Q: What is the target, and where does the binder sit?

A: It is a peptidase C39-like domain-containing protein from Burkholderiales, possibly just one domain of it. The site spans strands, helices and loops, mixing hydrophobic side chains with polar groups.

Q: Here is the target sequence: MPKQLQDEWCWAAVSIALRSFYGRNGNAMTQCQLACKVLCNPNCCDSLTDCNRPEDLQVALVAAGVTAQLFAGPLNEQDITNQLQNNRAIGVRIAWSSSNAHFVSVFGIYDTQTQGVWVDVGDPDVGGGVGTTSLDALTSNYRSGGGVWTHTYLTA

And here is the starting design, a 64-residue minibinder: QRFLELQRYALSFLLKTYDLSEENRAYLRREAERIFERALNGAPLEAVREFWRVLREVAEREAQ

This is the structural model for those sequences.
Amino acid sequence: MPKQLQDEWCWAAVSIALRSFYGRNGNAMTQCQLACKVLCNPNCCDSLTDCNRPEDLQVALVAAGVTAQLFAGPLNEQDITNQLQNNRAIGVRIAWSSSNAHFVSVFGIYDTQTQGVWVDVGDPDVGGGVGTTSLDALTSNYRSGGGVWTHTYLTA
Amino acid sequence: QRFLELQRYALSFLLKTYDLSEENRAYLRREAERIFERALNGAPLEAVREFWRVLREVAEREAQ
Repeated sequence: MPKQLQDEWCWAAVSIALRSFYGRNGNAMTQCQLACKVLCNPNCCDSLTDCNRPEDLQVALVAAGVTAQLFAGPLNEQDITNQLQNNRAIGVRIAWSSSNAHFVSVFGIYDTQTQGVWVDVGDPDVGGGVGTTSLDALTSNYRSGGGVWTHTYLTA
Repeated sequence: QRFLELQRYALSFLLKTYDLSEENRAYLRREAERIFERALNGAPLEAVREFWRVLREVAEREAQ
């Protein structure tokens, strides 16, 4: 998962990662190029801060050439497993408040049987890193402040 | 069985979405195969934690 290049560009970083994952769209696209397209502003690569604003992940995914269907709420273990086994990545909206939300991607899931279900999360805010957390934590207690999984983006 | 299949999808995602040097790609593949074998021997959470430790190590190398 690439690091978001602006504070509000989680939608750009997730969308570029998923574009690369599917590999169907030809030329590579950068976060600022995607921002130009989404915001209808040709100058986002020359003046990044002018384009540093929040946007909907579905809009960004479509602009990146990724099909996305939005659903309210989290997925359960079986639904996550089914998406990943069909070679489909998942977009996730996490919210801490009505005005503080973030986008991540789920790209792995593991049933440990004795220690619960764990997921691999691509989070562009944590230095462009990846991490594992329990599915329960992703669902209702993500990072400090207890982020909640509010919406799912089923991609194809 | 199913754990290994899902872990391979996670590795494929990383290799397709992270811009890694060839040295770090080869390292990640070797460690992932070793770790996947360990999960077959009944330690799946330990394998997941070790996979994440390897991923953090690779991310730190790429940040240099």

How are the designs compared?

A: All structures and outcomes are computed rather than measured, from predicted complexes and scores of their interfaces. Each design makes one swap in the running best and is compared with it.

Q: What does L6H do in the binder's first helix?

A: It is expected to hurt. A hydrophobic side chain becomes a polar ring, but neither this design nor the start is placed reliably on the target, so contacts cannot explain the result.

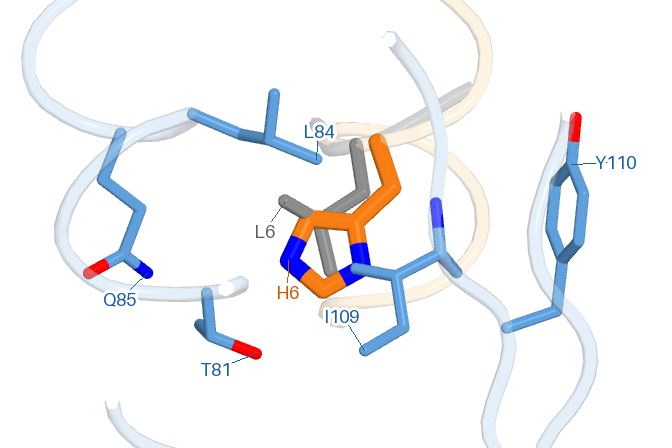
L6H with target T81, L84, Q85, I109 and Y110, showing the old side chain in gray, the new in orange and target residues in blue. Each close-up shows one of several predicted models, with close polar atoms joined by dashes; the description keeps to bonds found in a majority of the models.

Q: And F13L, further along that helix?

A: This design is inferior by the score. Leucine keeps the hydrophobic character without the aromatic ring, and the binder's placement remains uncertain.

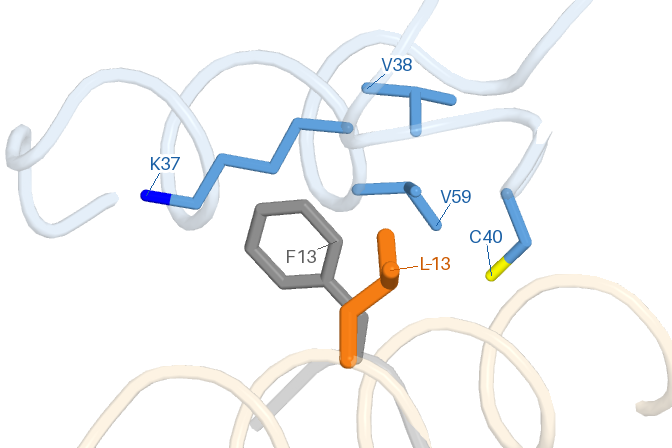
F13L with target K37, V38, C40 and V59, the old binder laid onto the new pose.

Q: What about Q7E?

A: It is expected to be a weaker binder than the start. The swap adds a negative charge to the first helix with little change in shape, but there is no dependable complex to interpret.

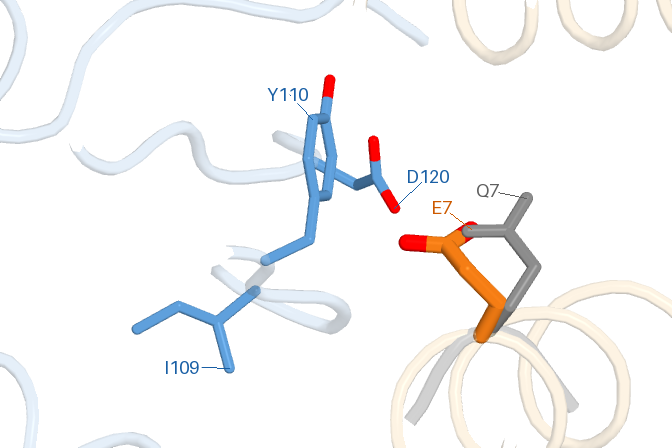
Q7E with target I109, Y110 and D120.

Q: How does L45M fare in the third helix?

A: It is expected to hurt. Methionine is longer and more flexible than leucine, though with the docking unsettled, the cause is unclear.

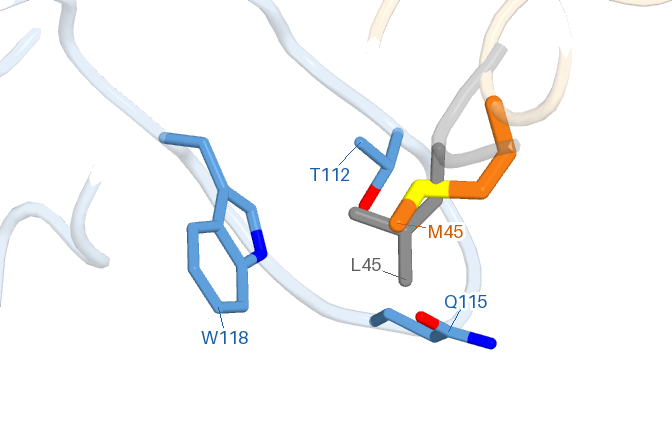
L45M with target T112, Q115 and W118.

Q: And K16W, back in the first helix?

A: The design is inferior by the score. A bulky aromatic replaces a flexible, positive side chain, and the binder still finds no clear position.

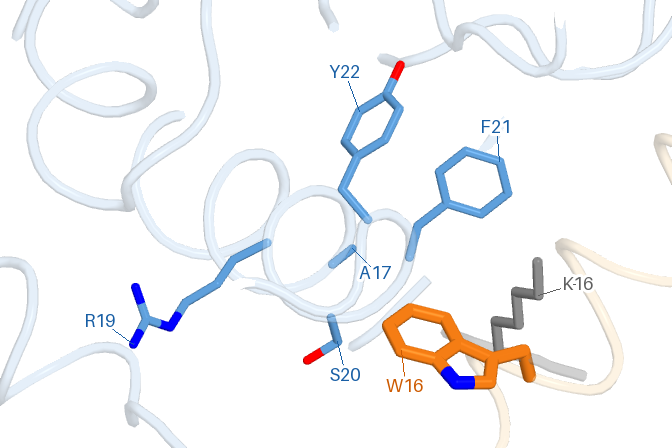
K16W with target A17, R19, S20, F21 and Y22.

Q: What happens with F13M?

A: A weaker binder is expected, so the start remains the running best. A flexible chain replaces the ring, again without trustworthy contacts to explain the effect.

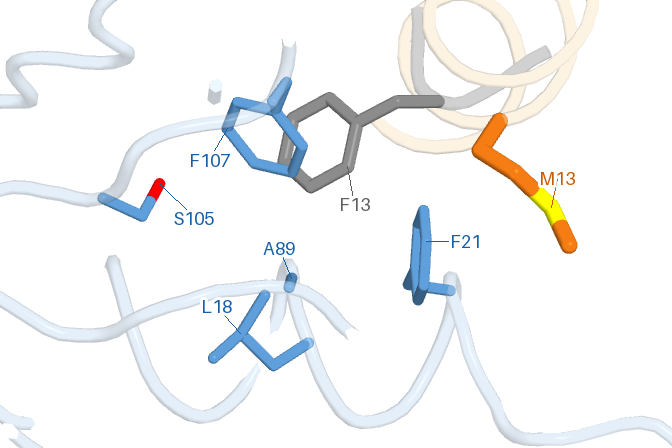
F13M with target L18, F21, A89, S105 and F107.

Q: What about Y9F, also in the first helix?

A: It is expected to help, and becomes the running best. The binder now has a well-defined placement, with its F9 against target F21, L84, N87, R88, A89 and F107. Only a hydroxyl is removed, which suggests that this group fits poorly in the largely hydrophobic patch.

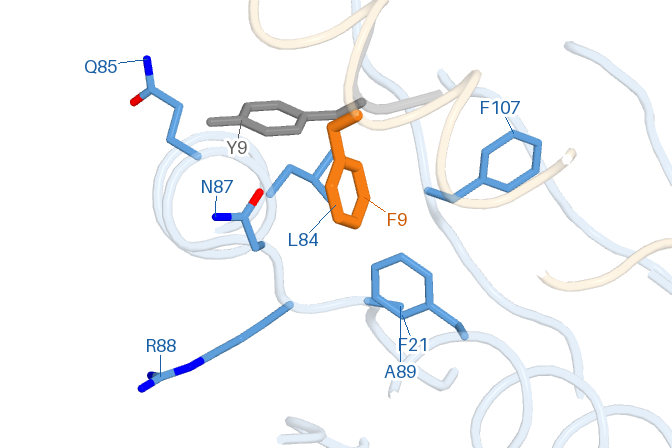
Y9F with target F21, L84, N87, R88, A89 and F107.

Q: With F9 in place, what does F13N do?

A: It is expected to hurt greatly. Binder F13 rests against target L18, F21, A89 and F107, whereas with asparagine the whole placement becomes unreliable. A small polar amide probably cannot cover that hydrophobic surface.

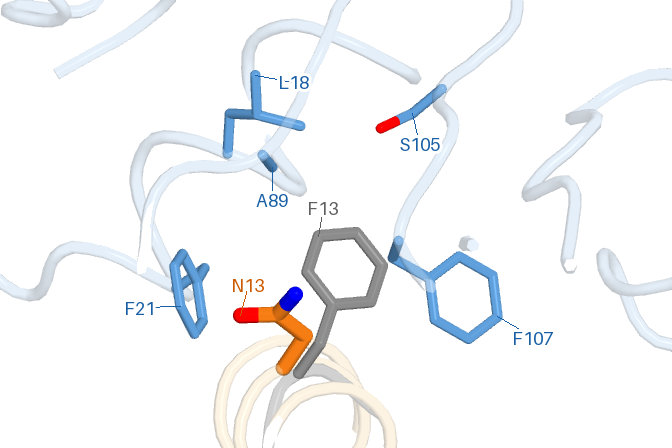
F13N with target L18, F21, A89 and F107, the variant laid onto the earlier design's pose.

Q: And L6H on this background?

A: Here it is superior by the score, and is carried forward. Binder L6 touches target L84 and I109, while H6 touches T81 and I109. The binder's P44, L45 and V48 gain contacts with target T112, Y110 and T132 respectively, as its R2 leaves target T81 and Q85 and its Q7 leaves Y110. Histidine may suit this partly polar spot only once the binder is seated, which would explain the earlier, opposite result.

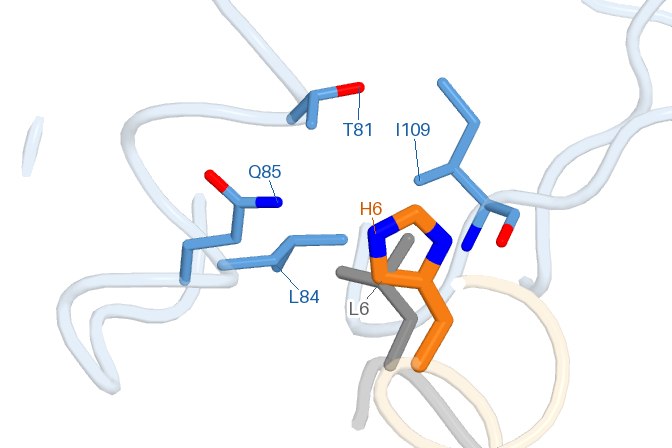
L6H with target T81, L84, Q85 and I109.

Q: How does L55F fare in the third helix?

A: It is expected to be a stronger binder, and takes over as the running best. Both side chains touch target V130, but the larger ring may cover it better. Binder L14 also reaches V130, while binder Y18 loses its hydrogen bond to the target's G128 backbone and binder R56 loses contact with G128.

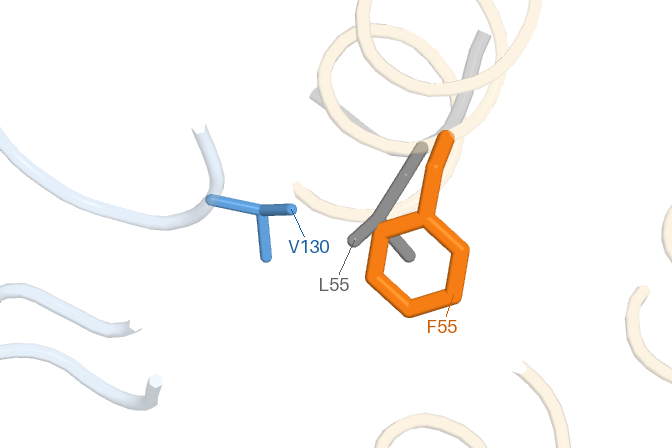
L55F with target V130.

Q: What does F13M do at this stage?

A: It is about level by the score, so F13 stays. Methionine keeps target F21, A89 and F107 but not L18. The binder's Y18 and R56 regain target G128, while its H6, F9 and T17 lose target I109, F107 and F21 respectively. These changes may roughly cancel.

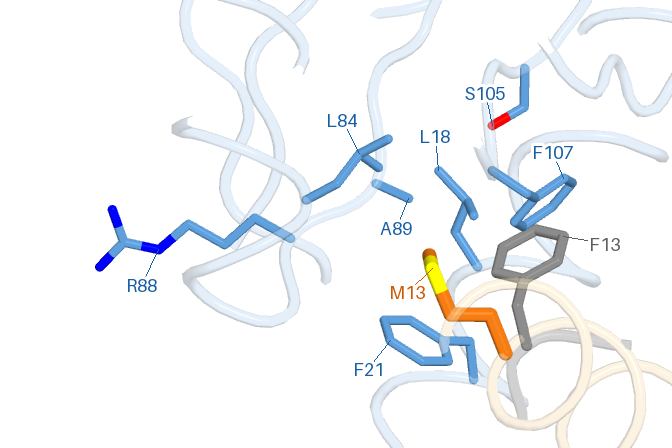
F13M with target L18, F21, L84, A89 and F107.

Q: What about A10R in the first helix?

A: A far weaker binder is expected. The binder's small A10 lies against target F107, and with arginine the complex is no longer predicted with confidence. There is probably no room for a long, charged side chain.

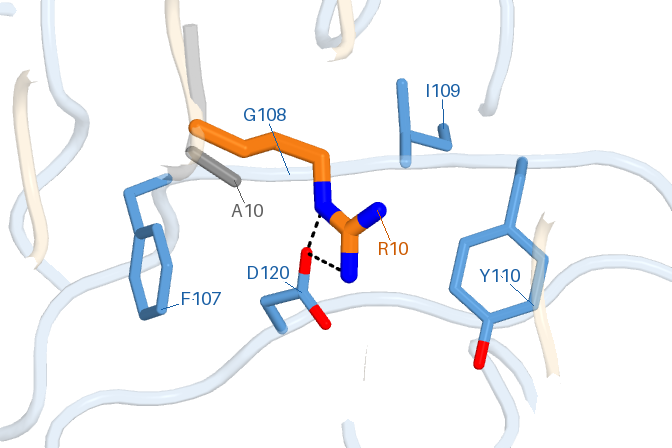
A10R with target F107, G108, I109, Y110 and D120.

Q: And A10G?

A: It is expected to hurt, so alanine is kept. Glycine only grazes target F107, and binder L14 and Y18 lose target V130, although the contacts with target G128 return. Alanine's methyl likely fills a small space, and glycine may also loosen the helix.

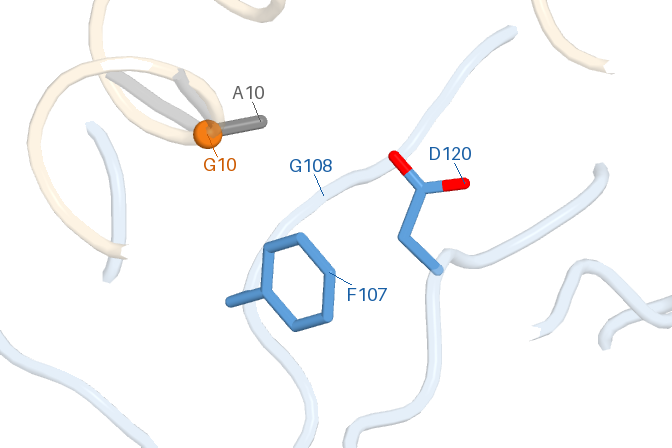
A10G with target F107, G108 and D120.

Q: What happens with F9H?

A: This design is superior by the score and becomes the running best. Binder F9 lies against target F21, L84, N87 and F107. H9 still touches L84, and forms hydrogen bonds to its backbone and to N87. Binder F13 shifts from target L18 toward L84 and N87. The binder's Q7 regains target Y110, while its H6 and T17 lose target I109 and F21. A compact ring seems to place polar atoms where the target can use them, as the longer tyrosine may not.

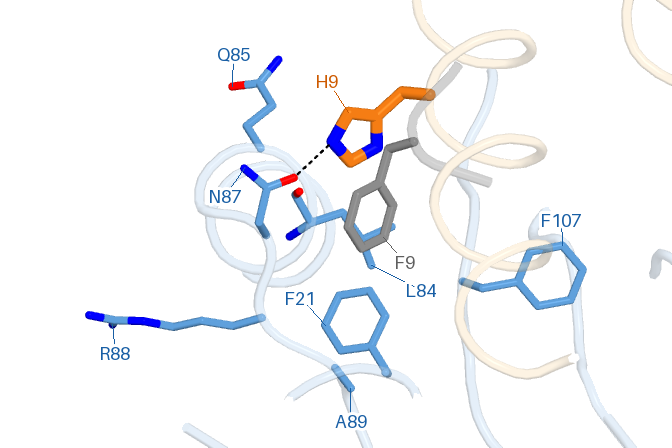
F9H with target F21, L84, N87 and F107.

Q: With H9 nearby, how does F13L fare?

A: It is expected to hurt, and F13 stays. Leucine retains target F21, L84, N87 and F107 but gives up R88 and A89. Binder A10 and W52 also lose target F107, although binder T17 gains it along with F21. The broader phenyl ring probably fills this patch better.

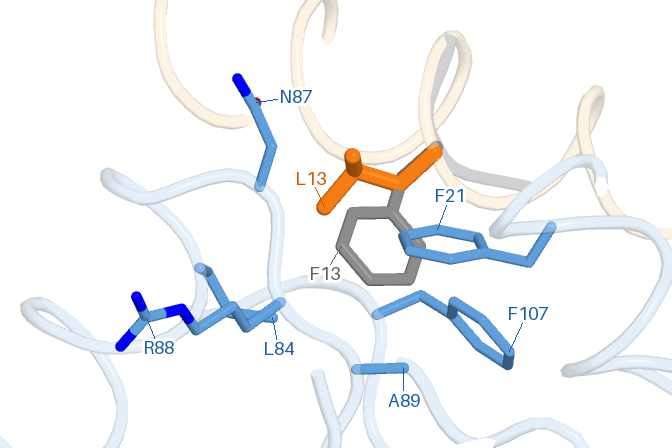
F13L with target F21, L84, N87, R88, A89 and F107.

Q: What about Y18V, in the loop after the first helix?

A: It is far inferior by the score. Binder Y18 leans on target M1 and P2 and hydrogen-bonds to the M1 backbone, while the valine design has no reliable placement. Valine lacks both the reach and the hydroxyl, so the swap plausibly removes an anchor.

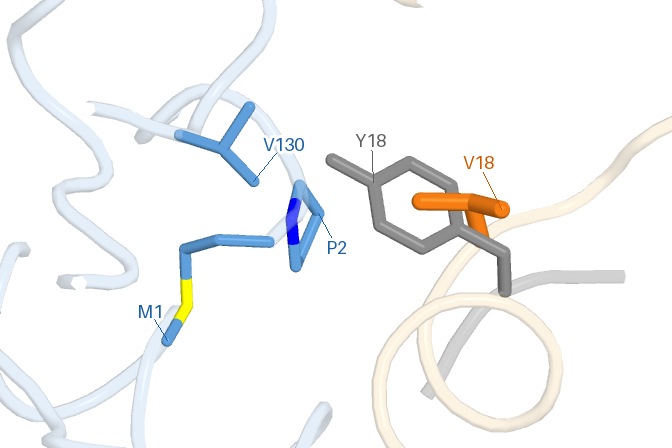
Y18V with target M1, P2 and V130.

Q: And W52L in the third helix?

A: It is expected to help, and is carried forward. Binder W52 contacts target F107, D120, V130 and G131, with a hydrogen bond to D120. L52 sits against V130, G131 and T132. The binder's F13, T17 and L45 gain target L18, F21 and T112 respectively. Its Q7 loses target Y110 and a hydrogen bond to D120, and its H9 no longer rests on target L84. The smaller side chain may let the helices settle more favorably, outweighing the lost hydrogen bonds.

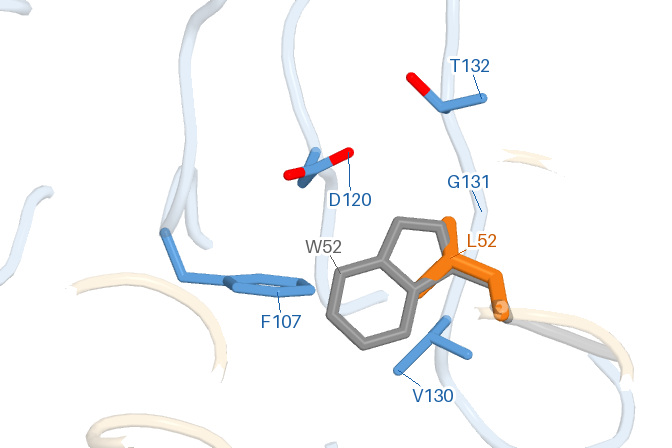
W52L with target F107, D120, V130, G131 and T132.

Q: Which design comes out best overall?

A: The one carrying L6H, Y9H (by way of F9), W52L and L55F. It is far superior to the start by the score, and its interface is predicted with confidence.

Its sequence is: QRFLEHQRHALSFLLKTYDLSEENRAYLRREAERIFERALNGAPLEAVREFLRVFREVAEREAQ

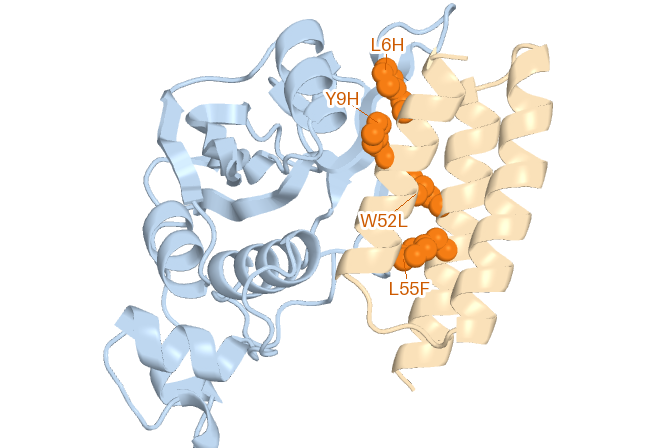
The whole final complex, with the target in pale blue, the binder in pale orange and side chains that differ from the start as orange spheres.

Q: So what does this target want from a binder?

A: In the binder's first helix, the predictions favor hydrophobic cover for target L18, F21 and F107, with phenylalanine at 13 and a small alanine at 10. Alongside these, they favor histidines at 9 and, once the binder is seated, at 6. In the best design these form hydrogen bonds to target N87 and the I109 backbone respectively.

In the binder's loop, they favor tyrosine at 18, reaching the backbone of target M1 and G128. In its third helix, they favor leucine over tryptophan at 52 and phenylalanine over leucine at 55, both against target V130.

The predictions most strongly disfavor a small polar residue at binder position 13, a long charged one at 10 and a short branched one at 18. Glycine at 10, leucine at 13 and tyrosine at 9 are also disfavored, and methionine at 13 at best breaks even.